# Antibody substitutions against a DUF1858 domain-containing protein

An arginine sits between a tyrosine and a phenylalanine on a largely helical surface of the target, a DUF1858 domain-containing protein from Bacillota. The binder is an antibody Fv directed at this site. Every structure and outcome here is a computational prediction, with nothing measured at the bench.

Target, possibly a single domain of the protein: MSKIIDLSKTVYEICTEDSKVIDIMRELGFEGITNPGMLNTAGRFMTLPKGAAMKKISLDKLKEGFESKGYQVKE

Starting Fv: VH: QVQLVQSGAEVKKPGASVKVSCKASGYTFTSNWMHWVRQAPGQGLEWMGYIEPKNGNTKYAQNFQDRVTMTRDTSISTAYMELSRLRSDDTAVYYCAREADLSKNKLGLDYWGQGTTVTVSS VL: DIVMSQSPSSLSASVGDRVTITCKSSQSVYQYLLDKNFLAWYQQKPGKSPKLLIYWADKLESGVPDRFSGSGSGTDFTLTISSLQPEDFATYYCQQLYSSITFGQGTKLEIK

This is the structural model for those sequences.
């Protein structure tokens, strides 16, 4: 089973393609991700690298979080 | 050069369905969301929903949720809106409208079809 | 849904006048993470499709005359026409794109 997180996609795209990503992002510090308007506004413009920078979350820590859940992270 | 050309006017009876088409040209059809907006005679604009042509995903306004279906055929760059169980107050001009390309830091409905008049009468 | 209220519903003005139209939203349409207001303005002439004038509350769409401008943030927004021309006879709509999409009820501008 191939679970891929493509860092060039928006948060909206990643979360709508695989809804389990929403829970993982919340666990990693993106508490606002479950707000209905957040995903449909900021999420359409936001990528994971941009979001990590804004939240001061290490991109490496974010990648490790997804990898621990069985995802492959693609640049 | 971007152009949205809609199907012609329709006259329907209450209870029927109508399917309006919107053929896109002058851009990559799958790169932009397509919205449907209607306008009853003498009234303002009413958003009905959108479709993402790339994947077929839709979101409908609550008032239309159980009567509207939006589809597309990417092989002919065409979006469709079907409204079922028509009532006389569904008489309106129906527009397709393209959402601006977000990757270019733009927003809004930047190109509109010419409109399709749907008249519902008994 | 976010309710968009425009004011006035209609107005008459003379060529050369400065015209302002306001739009108020029932909830903020400002996304602080992007520093953007999810608000657009449209012009619609009788028998024609709407035309995008302004996006992000204050950005002029390509091909729109620079006598049009937008301002505001959060819940209060204004469309301004600095020197009204005869071809500006139309109905103007604001639109929020923050949470679902809703339009204001429209402002009909008549030229004296």
């Amino acid at each position: 089973m191939s679970k891929i997180i493509d860092l060039s996609k928006t948060v909206y795209e990643i979360c709508t393609e695989d809804s389990k990503v929403i829970d993982i992002m919340r666990e990693l510090g993106f508490e606002g991700i479950t707000n209905p308007g957040m995903l449909n506004t900021a999420g359409r413009f936001m990528t994971l690298p941009k979001g990590a920078a804004m939240k001061k979350i290490s991109l490496d820590k974010l990648k490790e979080g997804f990898e621990s859940k069985g995802y492959q992270v693609k640049e | 050069q971007v152009q949205l050309v809609q199907s012609g006017a329709e006259v329907k009876k209450p209870g029927a369905s109508v399917k309006v088409s919107c053929k896109a040209s002058g851009y990559t059809f799958t790169s932009n969301w397509m919205h449907w907006v209607r306008q009853a005679p003498g009234q303002g604009l009413e958003w009905m929903g959108y479709i993402e042509p790339k994947n077929g995903n839709t979101k409908y306004a609550q008032n239309f949720q159980d009567r509207v279906t939006m589809t597309r055929d990417t092989s002919i760059s065409t979006a469709y809106m079907e409204l079922s169980r028509l009532r006389s107050d569904d008489t309106a001009v129906y527009y397709c409208a393209r959402e601006a390309d977000l990757s270019k830091n733009k927003l809004g409905l930047d190109y509109w079809g010419q409109g399709t008049t749907v008249t519902v009468s008994s | 849904d976010i309710v968009m209220s425009q004011s006035p519903s209609s107005l008459s003005a003379s060529v050369g006048d400065r015209v302002t139209i306001t739009c108020k939203s029932s909830q903020s349409v400002y996304q602080y993470l992007l520093d953007k207001n999810f608000l657009a303005w449209y012009q619609q002439k009788p028998g024609k499709s709407p035309k995008l004038l302004i996006y992000w509350a204050d950005k002029l769409e390509s091909g729109v005359p620079d006598r049009f401008s937008g301002s505001g943030s959060g819940t209060d927004f204004t469309l301004t026409i600095s020197s009204l021309q005869p071809e500006d006879f139309a109905t103007y709509y604001c639109q929020q794109l923050y949470s679902s999409i809703t339009f204001g009820q429209g402002t009909k501008l008549e030229i004296k």

H: and L: mark the binder's heavy and light chains, and target residues have no prefix. Numbering runs sequentially along each chain rather than by an antibody scheme. Each mutant is built on and compared with the working design, the best so far.

## L:W56I

I'd call L:W56I a predicted loser for binding. The CDR-L2 tryptophan lies against F45, and the mutant has no reliable placement. Isoleucine probably cannot replace that broad aromatic face, so tryptophan stays.

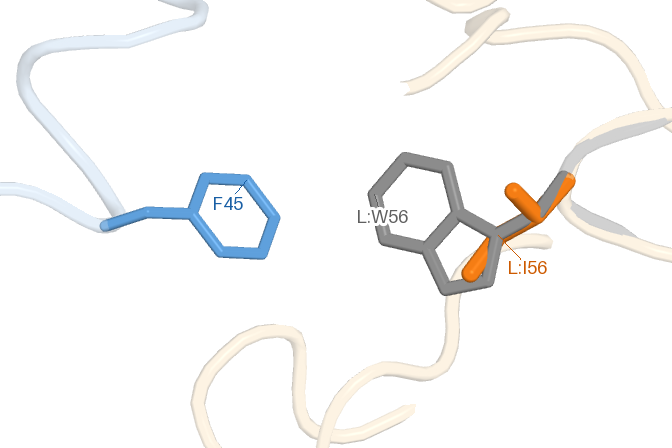
L:W56I near F45, overlaid on the earlier pose, with the old side chain gray, the new one orange and the target blue. Throughout, dashed lines are the polar contacts of just the one model drawn; the text follows the consensus of the predictions, so the two can differ.

## L:L33W

The binder bearing L:L33W is predicted to engage the target less tightly than the working design. This CDR-L1 leucine nestles against M38, A42 and M54. Tryptophan may be too bulky for that nonpolar patch, though the mutant's pose is uncertain. Leucine stays.

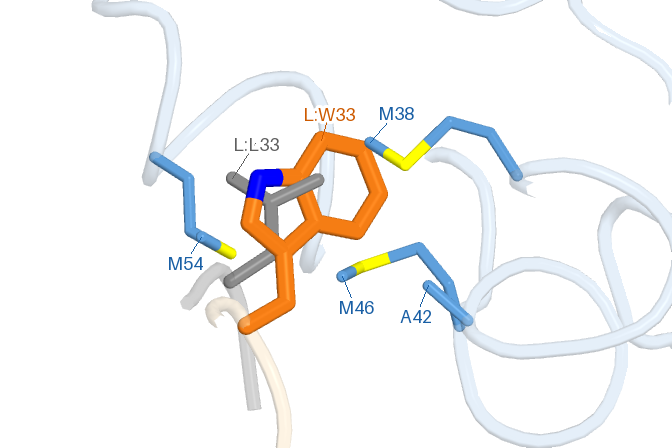
L:L33W with target M38, A42, M46 and M54.

## H:W33D, H:Y50F and H:E99D

This mutant's predicted affinity sinks far below the working design's, and it is dropped. Beforehand, H:W33 rests on Y12 and R44, H:E99 forms a salt bridge with R44, and H:Y50 makes no consistent contact. Losing the large ring is a plausible cost, but no dependable pose emerges and the substitutions cannot be judged separately.

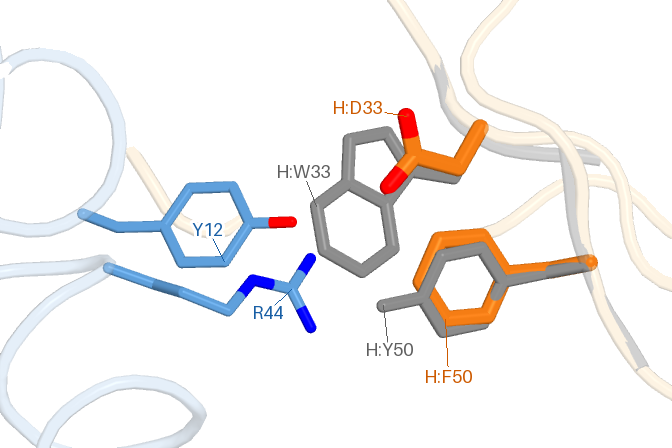
H:W33D and H:Y50F, overlaid on the earlier pose, with target Y12 and R44.

## H:W33I, H:E52D and H:L102I

Computed against the working design, this combination is strongly negative for binding. Besides removing the tryptophan, it shortens H:E52, which hydrogen-bonds to Y12, and reshapes H:L102, which leans on R44 and F45. The new contacts are unresolved, but disturbing all the heavy-chain CDRs together may loosen their hold on Y12 and R44. None is kept.

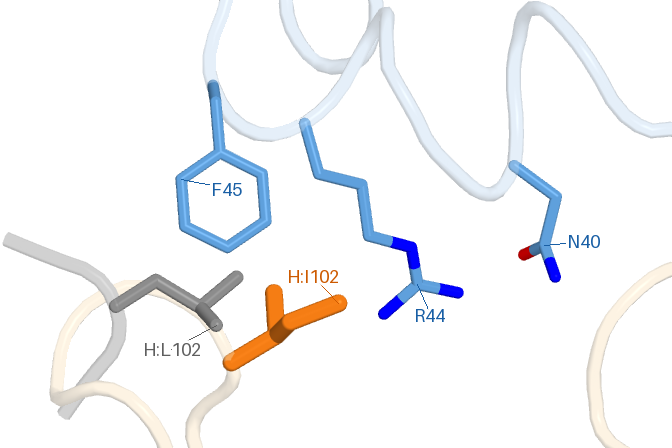
H:L102I with target N40, R44 and F45.

## L:L33F

Following L:L33F, the complex is predicted to be less stable. Leucine's fit against M38, A42 and M54 gives way to an uncertain pose, as with tryptophan. The two results suggest that this spot accommodates aromatic rings poorly, and leucine remains.

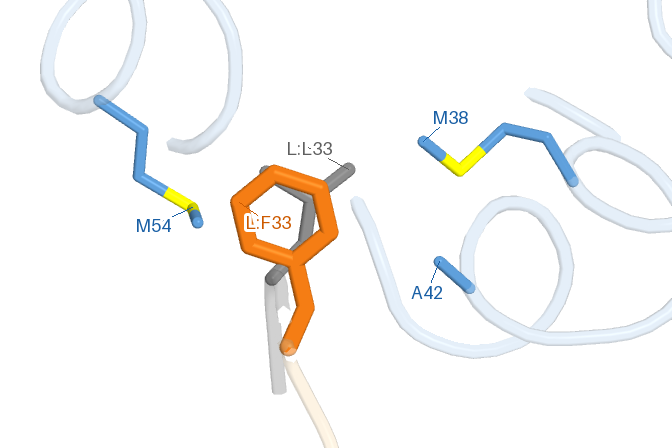
L:L33F with target M38, A42 and M54.

## L:L97F

Per the model, binding after L:L97F moves neither up nor down. Both side chains merely graze T41 from CDR-L3, so the ring seems to add little useful surface. The working design is unchanged.

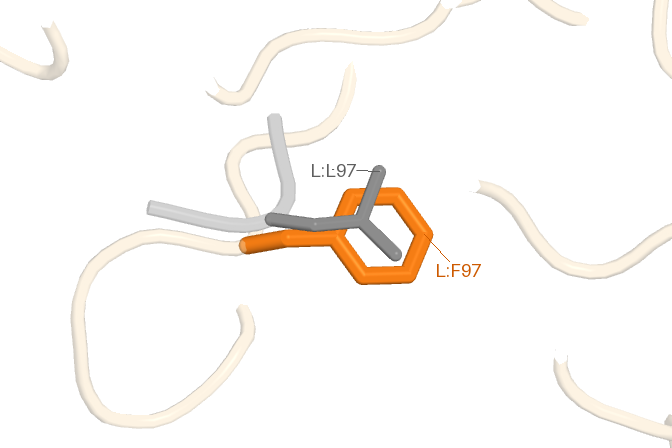
L:L97F, with no target residue near enough to draw.

## L:I101Y

I'd call L:I101Y a predicted winner for binding. Isoleucine at this CDR-L3 position has no lasting target contact, while tyrosine just reaches R44. Its length and polar tip may help, although so faint a contact hardly explains the gain. L:Y101 joins the working design.

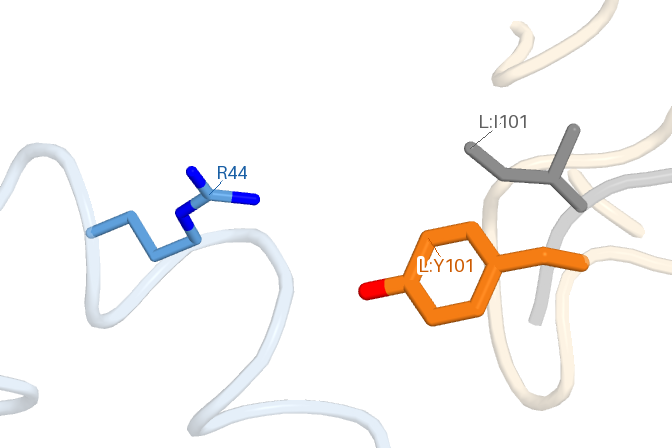
L:I101Y with target R44.

## H:W33Y

The binder bearing H:W33Y is expected to hold the target less tightly than the working design. Tyrosine keeps this CDR-H1 position against R44 but loses Y12. H:E52 also loses its hydrogen bond and packing with Y12, and L:L33 leaves A42.

New hydrogen bonds, from H:Y50 to Y12 and through backbone from L:L97 and L:Y98 to N40, apparently do not compensate. I infer that the original arrangement around Y12 matters. The substitution is dropped.

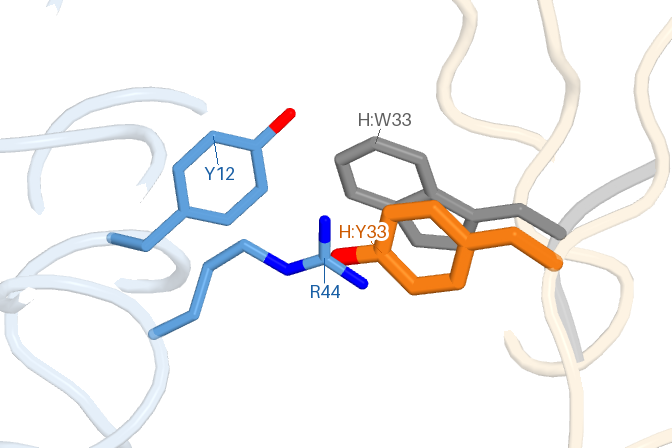
H:W33Y with target Y12 and R44.

## L:Y32F

The L:Y32F mutant's predicted affinity probably stays level with the working design's. Tyrosine rests against M38, whereas phenylalanine only brushes it. Neither the hydroxyl nor the closer contact looks essential, but without a gain tyrosine stays.

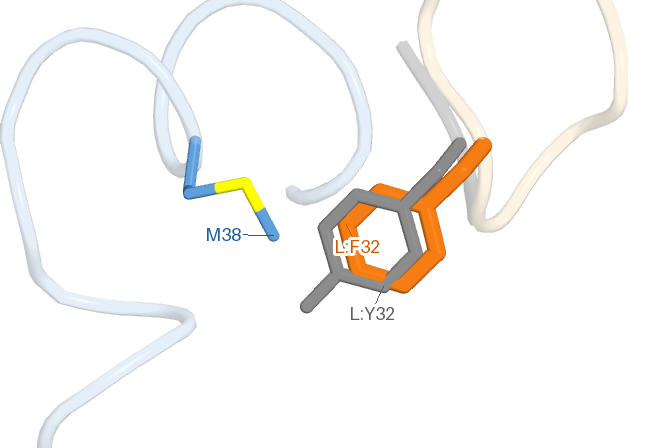
L:Y32F with target M38.

## H:S103K

The computed outcome of H:S103K is positive for binding. Serine in CDR-H3 makes no regular contact, while lysine comes just within reach of E13. L:F38 also recovers its starting contact with F45. Attraction between the long, positive side chain and the glutamate plausibly contributes, and H:K103 is carried forward.

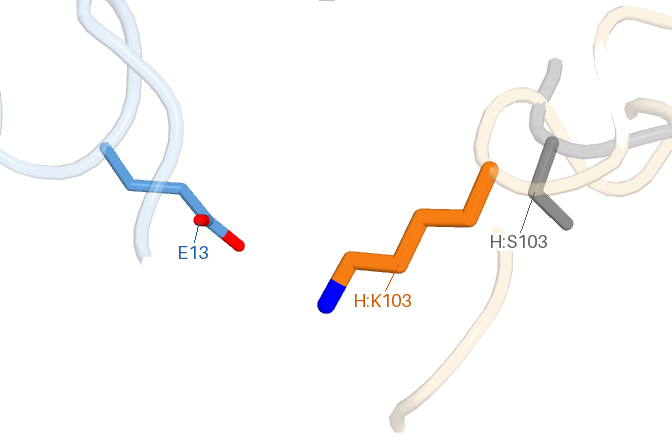
H:S103K with target E13.

## L:Y98T

Following L:Y98T, the modelled complex is about equally stable. Threonine sits against T41 as tyrosine does, suggesting that this contact needs no ring. The working design keeps tyrosine.

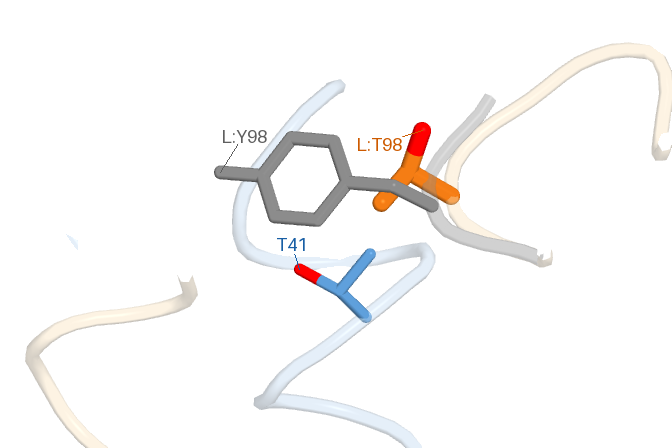
L:Y98T with target T41.

## H:W33R, H:E99D and H:L102V

Per the model, binding after these substitutions moves upward. Where tryptophan lies against Y12 and R44, H:R33 hydrogen-bonds to Y12 and N40 and still contacts R44, despite their like charges. H:D99 preserves the R44 salt bridge, perhaps easing that repulsion, and H:V102 preserves the packing with R44 and F45. Elsewhere, H:K54 gains a salt bridge to E17.

Unlike tyrosine at H:33, arginine maintains a link to Y12, which may matter. Still, no substitution can take the credit alone, and H:E99D also appears in a much poorer combination. All three are carried forward.

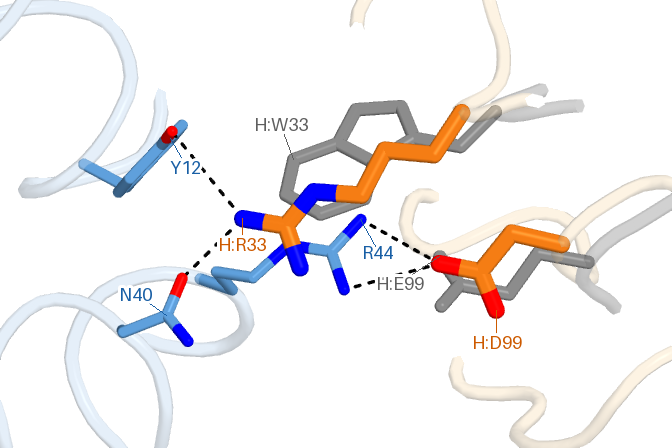
H:W33R and H:E99D with target Y12, N40 and R44.

## L:L34R

I'd call L:L34R a predicted loser by a wide margin. Leucine covers A42 and F45, while arginine retains only F45. The salt bridges from H:K54 to E17 and H:D99 to R44 vanish, as does L:L33's contact with M38.

New light-chain contacts with G37, N40 and T41 do not make up for this. A long, charged side chain on a nonpolar patch probably shifts the whole interface. Leucine stays.

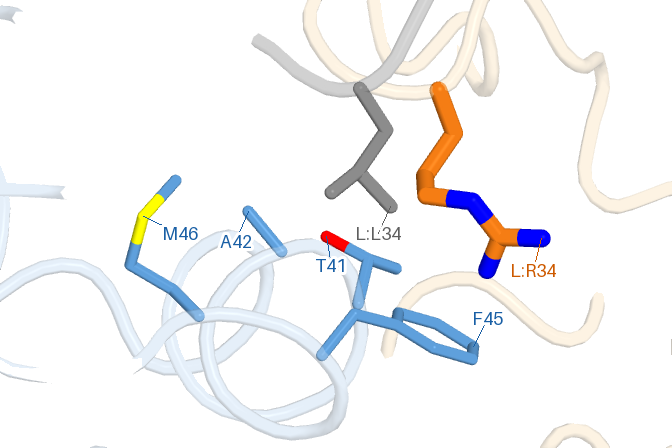
L:L34R with target T41, A42, F45 and M46.

## H:E52F, H:K103L and L:Y32W

The binder bearing this set is predicted to engage far less tightly than the working design. By now H:K103 forms a salt bridge with E13, while H:E52 hydrogen-bonds to Y12 and L:Y32 only skims M38. The nonpolar heavy-chain replacements cannot make those polar bonds, a likely cost. However, the mutant cannot be placed with confidence, and the tryptophan may contribute too. The set is dropped.

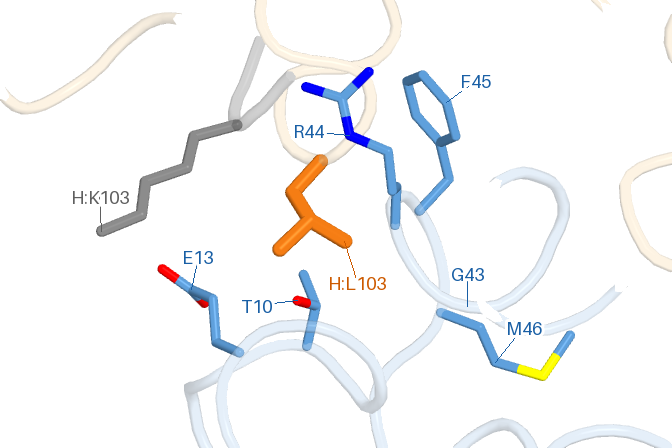
H:K103L, overlaid on the earlier pose, with target T10, E13, G43, R44, F45 and M46.

## L:Q31D, L:L33D and L:Y98F

This mutant's computed affinity probably falls below the working design's. L:Q31 hydrogen-bonds to T41 and, like L:L33, presses against M38 and A42. Afterward, L:D31 only grazes M38 and A42, and L:D33 lightly meets M46, K50 and M54. L:F98 trades packing against T41 for a backbone hydrogen bond to it and contact with M38.

New contacts form with N40, F45 and M46, but H:R33 loses its bond to Y12, H:K54 its bridge to E17, and L:F38 its packing with T41. Carboxylates likely suit the methionine-rich surface poorly, though neither is tested alone. None is kept.

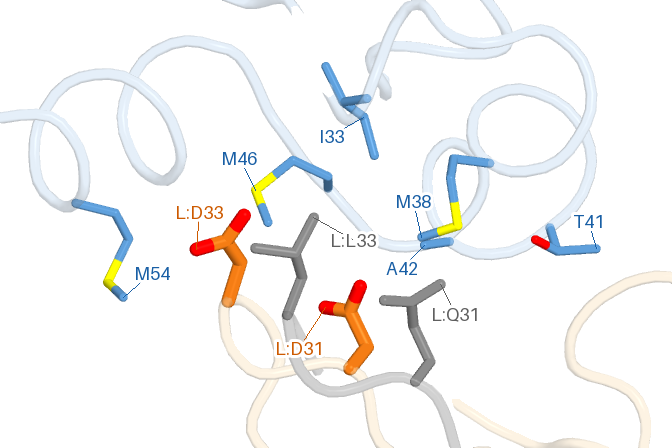
L:L33D and L:Q31D with target I33, M38, T41, A42, M46 and M54.

## L:L33V

Computed against the working design, L:L33V is flat for binding. Valine keeps leucine's contacts with M38 and A42, and L:Q31 adds packing against T41. A smaller aliphatic side chain seems sufficient, but offers no gain, so leucine stays.

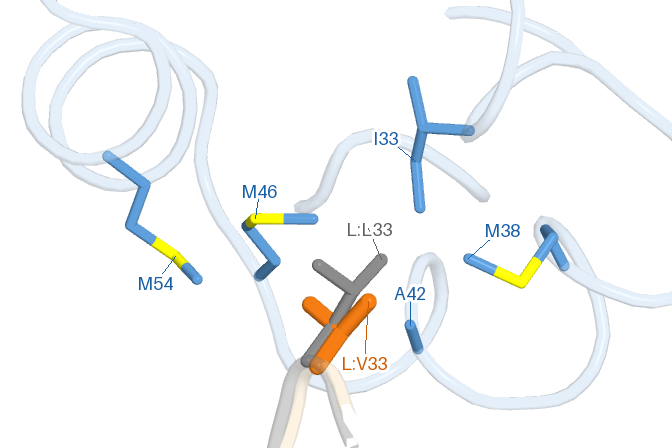
L:L33V with target I33, M38, A42, M46 and M54.

## The resulting design

The best design overall carries L:I101Y, H:S103K, H:W33R, H:E99D and H:L102V. It is predicted to bind far better than the start, with moderate confidence in the modelled interface.

Final Fv: VH: QVQLVQSGAEVKKPGASVKVSCKASGYTFTSNRMHWVRQAPGQGLEWMGYIEPKNGNTKYAQNFQDRVTMTRDTSISTAYMELSRLRSDDTAVYYCARDADVKKNKLGLDYWGQGTTVTVSS VL: DIVMSQSPSSLSASVGDRVTITCKSSQSVYQYLLDKNFLAWYQQKPGKSPKLLIYWADKLESGVPDRFSGSGSGTDFTLTISSLQPEDFATYYCQQLYSSYTFGQGTKLEIK

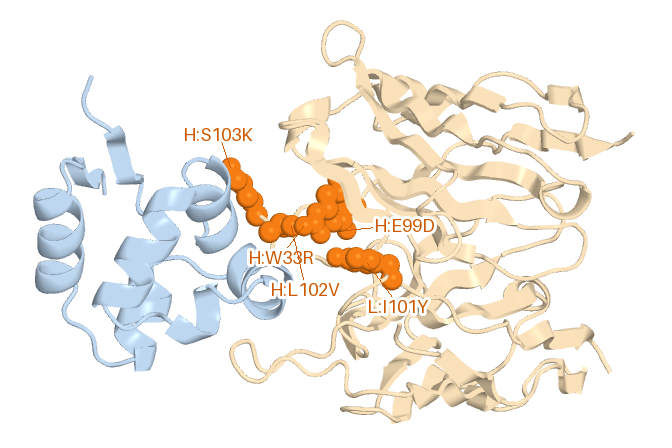
The whole final complex, with the target pale blue, the binder pale orange and side chains that differ from the start as orange spheres.

## What this target wants

On the heavy chain, the predictions favor polar partners: H:R33 and H:E52 hydrogen-bonding to Y12, an acid at H:99 facing R44, and lysines at H:54 and H:103 facing E17 and E13. An aliphatic residue at H:102 covers R44 and F45. H:R33, H:D99 and H:V102 are supported only as a set.

On the light chain, they favor nonpolar cover for M38, A42 and F45: leucine or valine at L:33, leucine at L:34, and aromatics at L:38 and L:56. L:Q31 hydrogen-bonds to T41, and in the final model L:Y101 does so to N40. L:Y32F, L:L97F and L:Y98T are tolerated.

The predictions disfavor rings at L:33, isoleucine at L:56, new charges against the nonpolar patch, and changes that give up the links from H:33 and H:52 to Y12.